Antibody variants against a Hymenobacter response regulator receiver protein

How can an antibody suit a surface where opposite charges lie close together? The target, a response regulator receiver protein from Hymenobacter, presents a loop-rich site that mixes arginines and acidic residues with prolines and leucines. A side chain that attracts one neighbour may repel the next, and any polar group that gives up water needs a new partner.

Target sequence: MLLEDIVTPRLLTCAIIDDDEINRLTLQHCIGLTSSLHLIASLKGGVEGLNFFSLGRRVDVLFLDVEMPDLNGIEMIRLVPEPPEVIFTTAYESFGMEAYELNIADYLVKPFSYGRFQQAVQRAAERLHPALPVKLDLRQ

Starting antibody variable domains: VH: QVQLVQSGAEVKKPGASVKVSCKAFGYTFTNHNIHWVRQAPGQGLEWVGWIWPQDGATHYAQKFQGRVTMTRDTSISTAYMELSRLRSDDTAVYYCARRLGNKYGLDIWGQGTMVTVSS VL: DIQMTQSPSSVSASVGDRVTIACRASESVYDSLNWYQQRPGKAPQLLIYAADYLASGVPSRFSGSGSGTDFTLTINSLQPEDFATYYCQQDKYDPRTFGGGTKLEIK

Predicted structure:
């Protein structure tokens, strides 16, 4: 059986930006368990993240740490044109109005379960590929 | 009605510059990239670059680097593309187009602006 | 830069025919492949995005398929308004690049 015989094999590219190695490894593991995701990059901070996108590289989903010392995730994503669907990761449950204004896909409070990770990915995927043609909906 | 309306045709001599405008209607201008694409007579489509209207960030195809400048004025929802040191092979229709979302391509195109470069 | 190769460069066909147009990328663009239709003297119009999703208002006789490097646009039961030039475009990496186009002419 050829891979193209698999019905609807929708592979989404993703990246991680988090300054904590353990958090990056946790996300890499969750991504590895998730057959719909392909990890393109795992980056250590906001400046490295901005450099990645400034080279015209794109991913479908970004797992982005909010609390980074060099350039926090909220500041970084405002500088990315044509941004990916963003899933913020955070140690804290409280997010300001700034996160709401960014219209992100989801956020994950660390530590998170694989089930919660899967929900966040599903929300991001639904925003990328809505169930109906969405030309009118996307104009909003 | 969502639309992009471009400035009129231009005739230029080699070495001159041209600035094409692209005014957006019917949507929030700062929420979507504007791409510029050109088409020489009888030829295919060639990507020139994009501008992110929110902060003015740009990315250009290397062929145009150093000759093209993309700007915008958010108060009038207008993007601009300026091409300098024109040569005869810059003769083309120049389109602006809106990019919708992360995966949805260039969904709204301007009508095109013919730029003719001749001696 | 990712090279996009379209084939054939032109096709002669009759109303009612089925036409298939191929597009190949020099490296994987995943599903980030769009198709545009351009009628003579008009701006291009988005037809297919993300390899196989129809843009709003596009008739169901159009379909897209493929992933990675190999993509196909299929037009079932050609109509008179379908005689146009078709372009693929990869939308994964800058510089965005287009195929050379396929001109569909009436036989």
């Amino acid at each position: 059986m050829l891979l193209e015989d698999i019905v609807t094999p929708r592979l989404l590219t993703c990246a991680i930006i988090d300054d904590d190695e353990i958090n990056r490894l946790t996300l890499q593991h969750c991504i590895g368990l998730t057959s719909s995701l392909h990890l393109i990059a795992s980056l250590k901070g906001g400046v490295e993240g901005l450099n990645f996108f400034s080279l015209g590289r794109r991913v479908d989903v970004l797992f982005l740490d909010v609390e980074m010392p060099d350039l926090n995730g909220i500041e970084m994503i405002r500088l990315v044109p044509e941004p990916p669907e963003v899933i913020f990761t955070t140690a804290y449950e409280s997010f300001g109005m700034e996160a709401y204004e960014l219209n992100i896909a989801d956020y994950l409070v660390k530590p998170f379960s694989y089930g919660r990770f899967q929900q966040a990915v599903q929300r991001a995927a639904e925003r990328l590929h809505p169930a109906l043609p969405v030309k009118l909906d996307l104009r909003q | 009605q969502v639309q992009l309306v471009q400035s009129g045709a231009e005739v230029k001599k080699p070495g001159a510059s041209v600035k094409v405008s692209c005014k957006a209607f019917g949507y929030t201008f700062t929420n979507h990239n504007i791409h510029w694409v050109r088409q020489a007579p009888g030829q295919g489509l060639e990507w020139v670059g994009w501008i992110w209207p929110q902060d003015g960030a740009t990315h250009y195809a290397q062929k145009f680097q150093g000759r093209v400048t993309m700007t915008r004025d958010t108060s009038i929802s207008t993007a601009y593309m300026e091409l300098s040191r024109l040569r005869s092979d810059d003769t083309a229709v120049y389109y602006c187009a809106r990019r919708l979302g992360n995966k949805y391509g260039l969904d709204i195109w301007g009508q095109g602006t013919m730029v003719t470069v001749s001696s | 830069d990712i090279q996009m190769t379209q084939s054939p460069s032109s096709v002669s066909a009759s109303v009612g025919d089925r036409v298939t147009i191929a597009c190949r990328a020099s490296e994987s663009v995943y599903d980030s492949l769009n198709w545009y239709q351009q009628r003579p003297g008009k701006a291009p119009q988005l037809l297919i995005y993300a390899a196989d999703y129809l843009a709003s208002g596009v008739p169901s006789r159009f379909s897209g398929s493929g992933s990675g490097t190999d993509f196909t646009l299929t037009i079932n039961s050609l109509q008179p308004e379908d005689f146009a030039t078709y372009y693929c475009q990869q939308d994964k990496y800058d510089p965005r690049t287009f195929g050379g186009g396929t001109k569909l002419e009436i036989k």

Residues are numbered sequentially along each chain, not by an antibody convention. Every structure and every effect on binding described here comes from computation, and none has been measured.

1. Q: Is the heavy-chain N33H variant predicted to bind more tightly than the starting design? A: No, far less tightly. Asn33, in the first heavy-chain binding loop, rests against the target's Glu82 and hydrogen bonds to it. With histidine there, the complex cannot be modelled reliably. The ring may be too bulky for a space that suits a small amide, and the starting design stays.

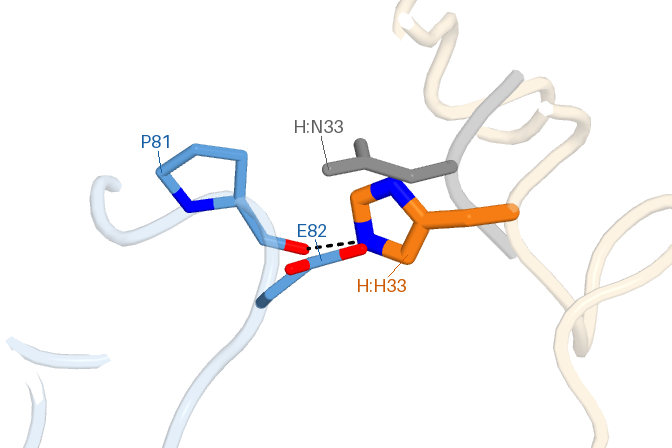
Heavy-chain N33H is shown with the old side chain in gray, the new one in orange, and target Pro81 and Glu82 in blue. These views use one predicted model apiece and draw its polar contacts as dashes; only those that persist from model to model count as bonds in the text.

2. Q: Is heavy-chain H35Q a help, a hindrance or neither for predicted binding? A: A hindrance. Heavy-chain His35 also hydrogen bonds to target Glu82. Glutamine can donate such a bond in principle, but the variant has no dependable placement on the target. Perhaps the rigid ring positions its donor better than a flexible amide does. His35 is retained.

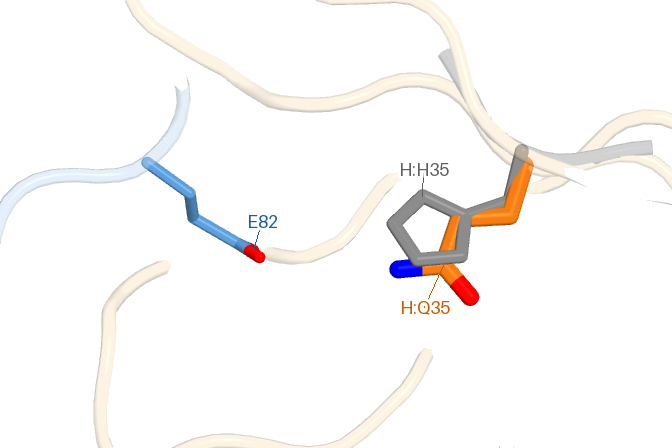
Heavy-chain H35Q is shown beside target Glu82.

3. Q: After K103R/Y93I, in the heavy chain and light chain respectively, does predicted binding go down? A: No, it goes up. Heavy-chain Arg103, in the third loop, keeps the lysine's salt bridge to target Asp60 and its contact with Leu128 and His129. It adds a hydrogen bond to His129, although it lies near the target's positive Arg10 and Arg58. In the third light-chain loop, Tyr93 only grazes target Gly56, whereas Ile93 settles against Arg57.

The antibody also shifts. Heavy-chain Asn102 trades contacts with target Asp60 and Leu128 for Glu82 and Pro83, heavy-chain Tyr104 leaves target Pro130, and light-chain Tyr30 reaches target Ile40. Neither change can be credited alone, and both are carried forward.

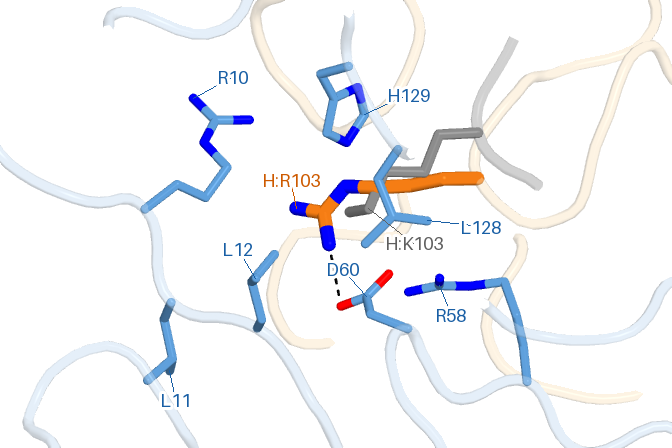
Heavy-chain K103R is shown among target Arg10, Arg58, Asp60, Leu128 and His129.

4. Q: Is the heavy-chain H59V variant expected to bind more tightly than the best design so far? A: No, much less tightly. His59, in the second heavy-chain loop, lies against target Leu55. Valine might seem a natural partner for leucine, but it yields no trustworthy model. Its short, branched side chain may lack the reach or flat face of the ring, and the change is dropped.

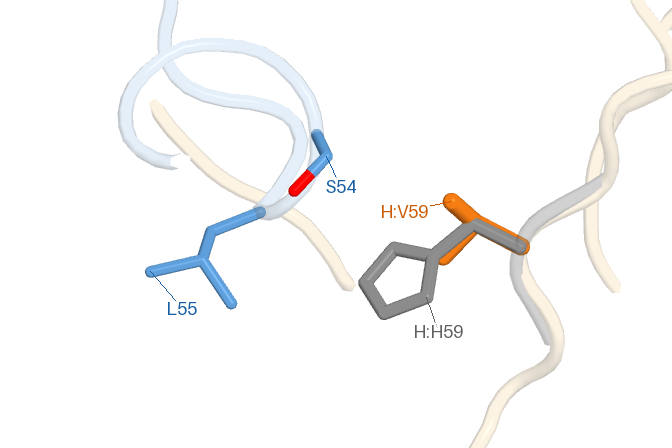
Heavy-chain H59V is overlaid on the earlier design's pose, beside target Ser54 and Leu55.

5. Q: What is the verdict on light-chain Y49P? A: A major hindrance to computed binding. Tyr49 belongs to the light-chain framework and has no consistent contact with the target, so lost contacts do not explain the result. The variant's placement is uncertain. Proline restricts the backbone and removes its amide hydrogen, which could distort the adjoining binding loop. Tyrosine stays.

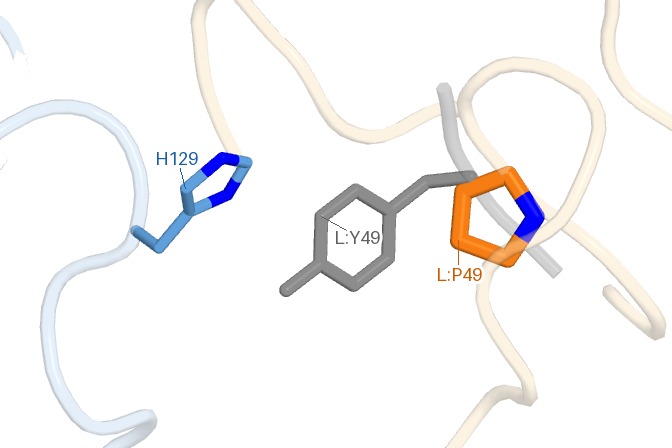
Light-chain Y49P is shown with target His129.

6. Q: Does predicted binding fall after light-chain D31F? A: Yes, steeply. Asp31, in the first light-chain loop, forms a salt bridge with target Arg10 while sitting near the negative Asp60. Phenylalanine can neither repel the acid nor supply the salt bridge, and no reliable complex emerges. The attraction may be worth more than the repulsion costs, or the ring may simply not fit. The change is set aside.

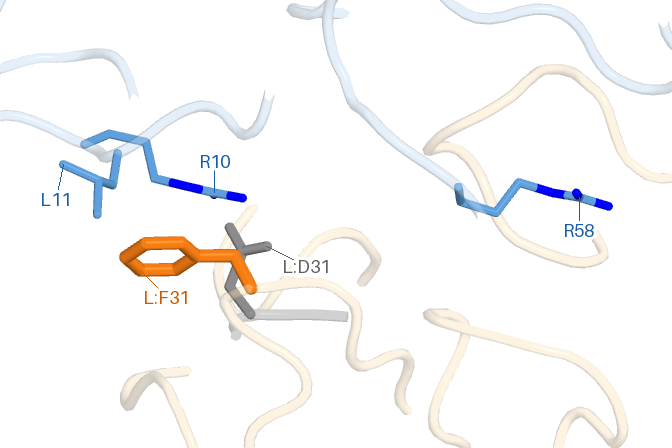
Light-chain D31F is shown near target Arg10, Leu11 and Arg58.

7. Q: Does R103Y/Y53Q, in the heavy chain and light chain respectively, give tighter modelled binding than the best design so far? A: No, far weaker. Heavy-chain Arg103 pairs with target Asp60 and touches Leu128 and His129, while light-chain Tyr53, in the second loop, leans on target Arg10 and His129. The new contacts cannot be assigned with confidence. Losing the charge, the Tyr53 ring or both could be responsible, and neither change is kept.

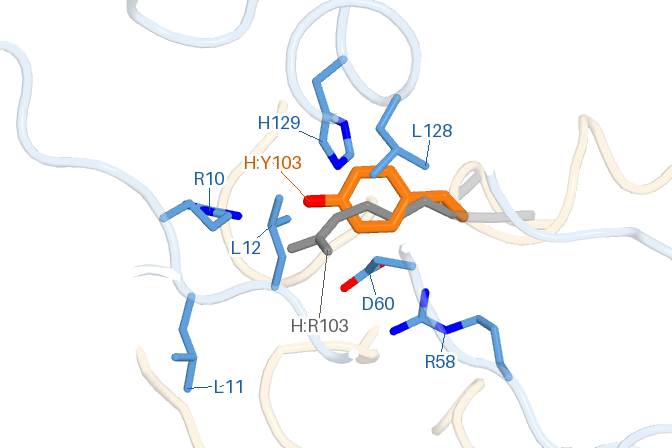
Heavy-chain R103Y is overlaid on the earlier design's pose, among target Arg10, Arg58, Asp60, Leu128 and His129.

8. Q: Does heavy-chain N102L help or hinder predicted binding? A: It hinders it greatly. Asn102, in the third heavy-chain loop, touches target Arg58 and Pro83 and hydrogen bonds to the backbone of Glu82. Leucine has a similar shape, but its side chain cannot hydrogen bond, and the variant finds no convincing position. This suggests that the polar amide matters, and Asn102 remains.

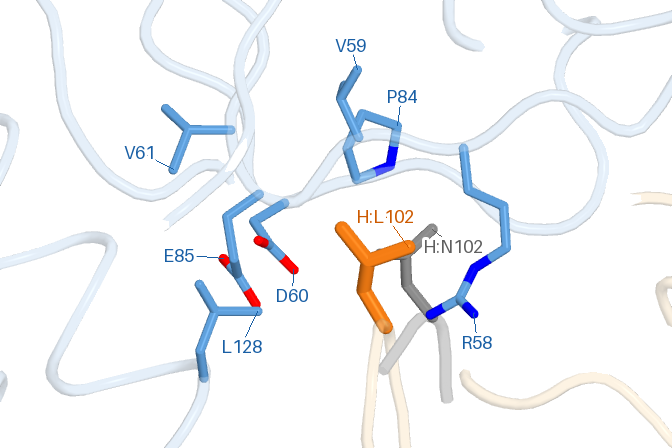
Heavy-chain N102L is shown with target Arg58, Val59, Asp60, Pro84, Glu85 and Leu128.

9. Q: After heavy-chain R99N, is binding expected to drop? A: Yes, sharply. Arg99, in the same loop, lies against target Glu82 and forms a salt bridge with it, despite the target's Arg58 nearby. Asparagine is shorter and neutral, and it gives no dependable model. It probably cannot replace the arginine's hold on Glu82, and the change is discarded.

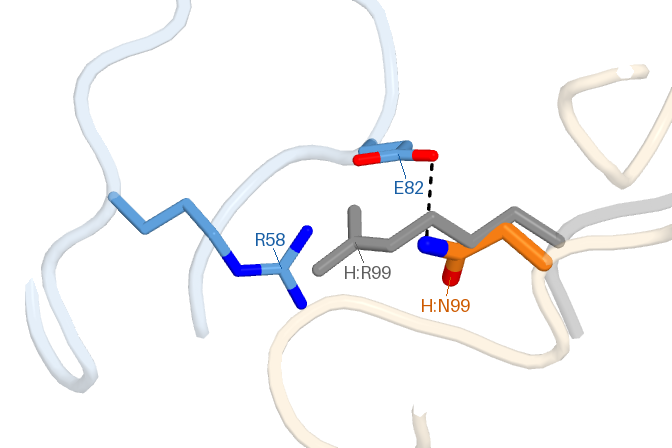
Heavy-chain R99N is shown beside target Arg58 and Glu82.

10. Q: Is the heavy-chain W50F variant predicted to bind more tightly than the best design so far? A: No, far less tightly. Trp50, in the second heavy-chain loop, rests on target Pro81, a familiar pairing of an aromatic face with a proline ring. Phenylalanine leaves the arrangement of the complex in doubt. Its smaller ring may offer too little surface, and tryptophan is retained.

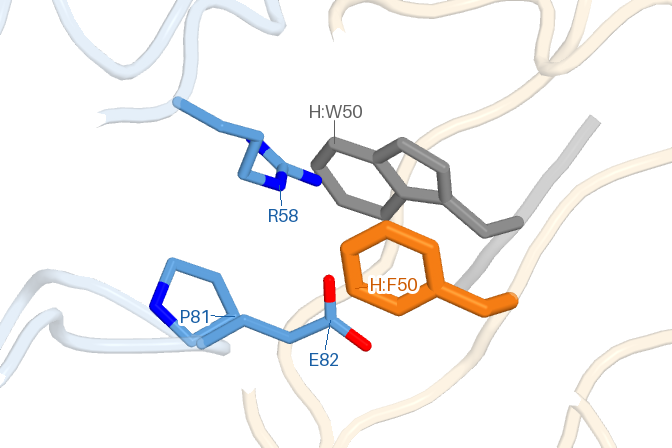
Heavy-chain W50F is shown with target Arg58, Pro81 and Glu82.

11. Q: Is heavy-chain R99K a help, a hindrance or neither for modelled binding? A: A large hindrance. Lysine preserves both the contact and the salt bridge with target Glu82 and avoids the close approach to the like charge of Arg58. Light-chain Ser32 even gains contact with that target arginine. These contacts do not explain the loss. Taken with R99N, the result suggests that arginine's reach or flat tip matters beyond its charge. Arg99 stays.

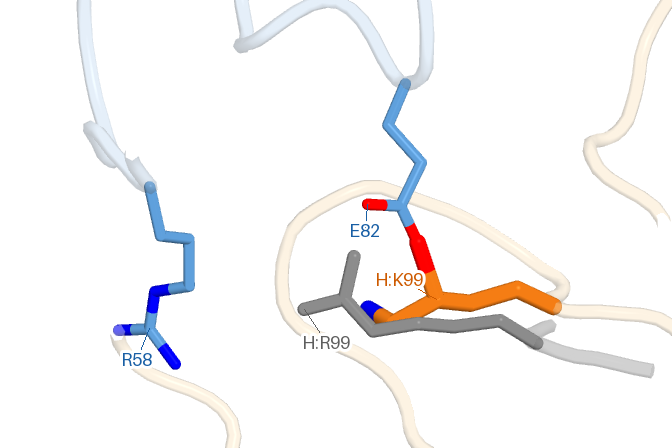
Heavy-chain R99K is shown beside target Arg58 and Glu82.

12. Q: Does predicted binding go down after light-chain K92Q? A: No, it rises greatly. In the best design so far, Lys92 of the third light-chain loop makes a backbone-to-backbone hydrogen bond with target Arg58. Glutamine keeps this and also uses its side chain to bond to the Arg58 backbone. The added bond plausibly helps, as may removing a positive charge beside an arginine-rich loop. The change is carried forward.

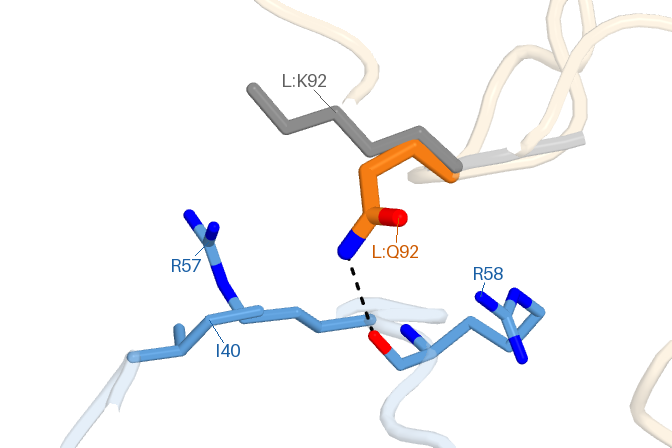
Light-chain K92Q is shown near target Ile40, Arg57 and Arg58.

13. Q: Is the heavy-chain Y104V variant computed to bind more tightly than the best design so far? A: No, about as tightly. Tyr104, in the third heavy-chain loop, hydrogen bonds to the backbone of target Leu128, whereas valine makes no lasting contact. That bond appears to add little, perhaps because water can replace it. With no gain, the design keeps tyrosine.

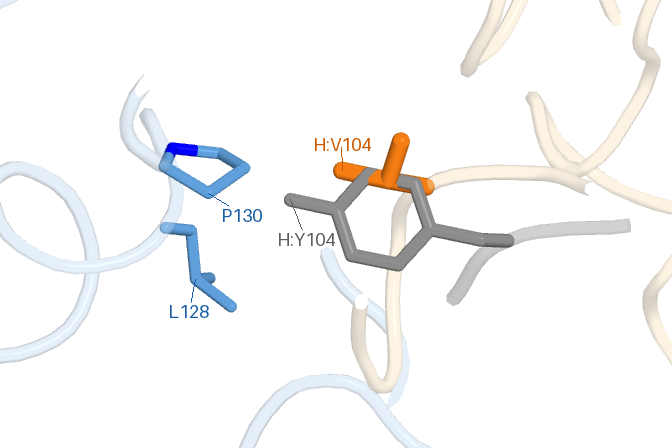
Heavy-chain Y104V is shown with target Leu128 and Pro130.

14. Q: What is the verdict on W52I/A50D, in the second loops of the heavy chain and light chain respectively? A: A severe hindrance to predicted binding. Heavy-chain Trp52 covers target Pro81 and Glu82, but isoleucine reaches only Pro81. Light-chain Asp50 keeps the alanine's backbone hydrogen bond to target Arg10, adding salt bridges to Arg10 and Arg58 and a hydrogen bond to His129.

Other antibody residues close in on target Arg58, while heavy-chain Asn102 loses its packing there and its bond to the target's Glu82 backbone. Lost aromatic surface or the cost of burying a charge could outweigh the new bonds, but the two changes cannot be separated. Both are dropped.

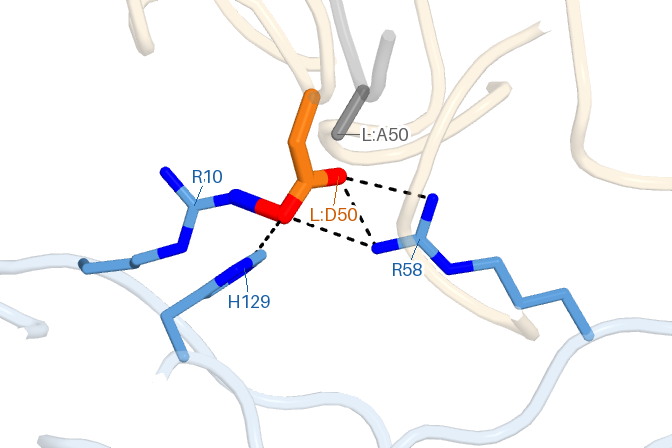
Light-chain A50D is shown among target Arg10, Arg58 and His129.

15. Q: After N102H/D31Y, in the heavy chain and light chain respectively, does modelled binding decline? A: Yes, by a wide margin. Heavy-chain His102 bonds to target Arg58 through its backbone and engages Pro84 and Glu85, giving up the asparagine's bond to the Glu82 backbone. Light-chain Tyr31 lies against target Arg10 and Leu11 without the aspartate's salt bridge. Heavy-chain Arg103 also loses its salt bridge to target Asp60. The lost charge pairs are a plausible cause, though either change could be to blame, and neither is kept.

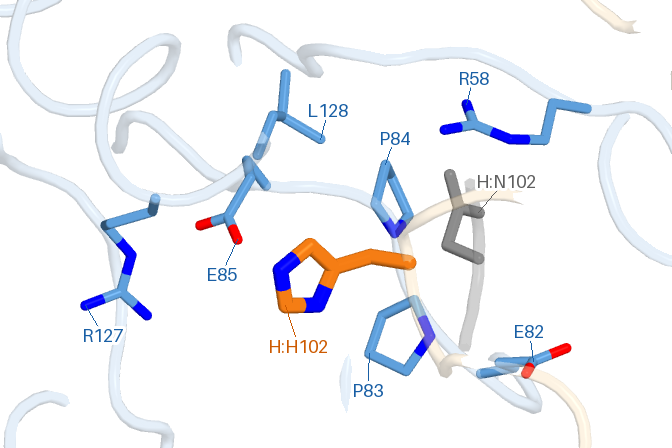
Heavy-chain N102H is shown with target Arg58, Glu82, Pro83, Pro84 and Glu85.

16. Q: Is the heavy-chain D55Q variant predicted to bind more tightly than the best design so far? A: Yes, more tightly. Asp55, in the second heavy-chain loop, has no stable contact, whereas glutamine hydrogen bonds to the backbone of target Arg78. Its extra length and amide donor probably make this possible. Heavy-chain Trp52 exchanges contact with target Glu82 for Leu79 and Val80. Heavy-chain Asn102 now rests against Glu82, while heavy-chain Asn33 loses its hydrogen bond to it. The change is kept.

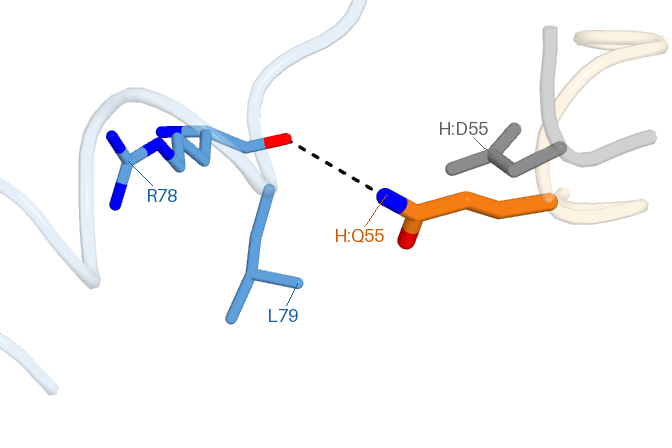
Heavy-chain D55Q is shown beside target Arg78 and Leu79.

The best design overall combines heavy-chain D55Q/K103R with light-chain K92Q/Y93I. Its interface is modelled with confidence, and it is predicted to bind far better than the starting design.

Its sequence: VH: QVQLVQSGAEVKKPGASVKVSCKAFGYTFTNHNIHWVRQAPGQGLEWVGWIWPQQGATHYAQKFQGRVTMTRDTSISTAYMELSRLRSDDTAVYYCARRLGNRYGLDIWGQGTMVTVSS VL: DIQMTQSPSSVSASVGDRVTIACRASESVYDSLNWYQQRPGKAPQLLIYAADYLASGVPSRFSGSGSGTDFTLTINSLQPEDFATYYCQQDQIDPRTFGGGTKLEIK

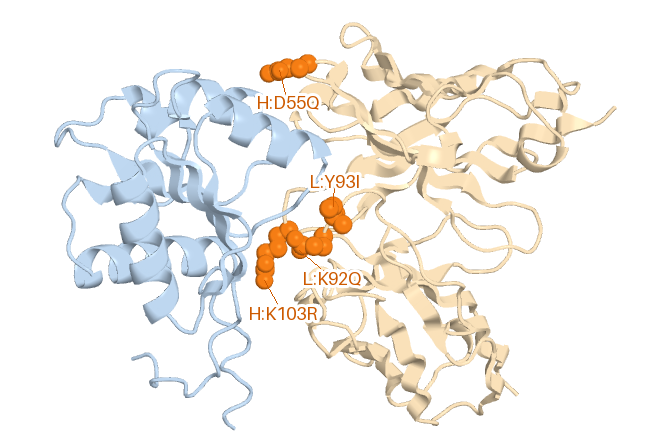
The whole final complex is shown with the target in pale blue, the antibody in pale orange, and the side chains that differ from the start as orange spheres.

What does this target want from a binder? Along the target's stretch from Leu79 to Pro83, the predictions favor broad aromatic faces beside specific polar groups. The heavy chain supplies Trp50 and Trp52 around Pro81, Arg99 for the charge of Glu82, and Asn102 for its backbone, although Trp52 is tested only in a paired change. Heavy-chain Asn33 against target Glu82 and heavy-chain His59 against target Leu55 are also preferred. So is heavy-chain His35, despite having no direct contact in the final model.

At the charged patch, the predictions favor light-chain Asp31 facing target Arg10 and Arg58, and a positive residue at heavy-chain position 103 facing target Asp60. Arginine there does best, in company with light-chain Ile93 against target Arg57. Where the target offers backbone groups, at Arg58 and Arg78, neutral glutamines at light-chain position 92 and heavy-chain position 55 outperform the charged residues they replace.

The predictions argue against shrinking the rings that meet the target's Pro81 and Leu55, placing an aromatic residue at light-chain position 31, or putting proline at light-chain position 49. They also caution against treating lysine as equivalent to heavy-chain Arg99, or assuming that extra salt bridges guarantee a gain in predicted binding.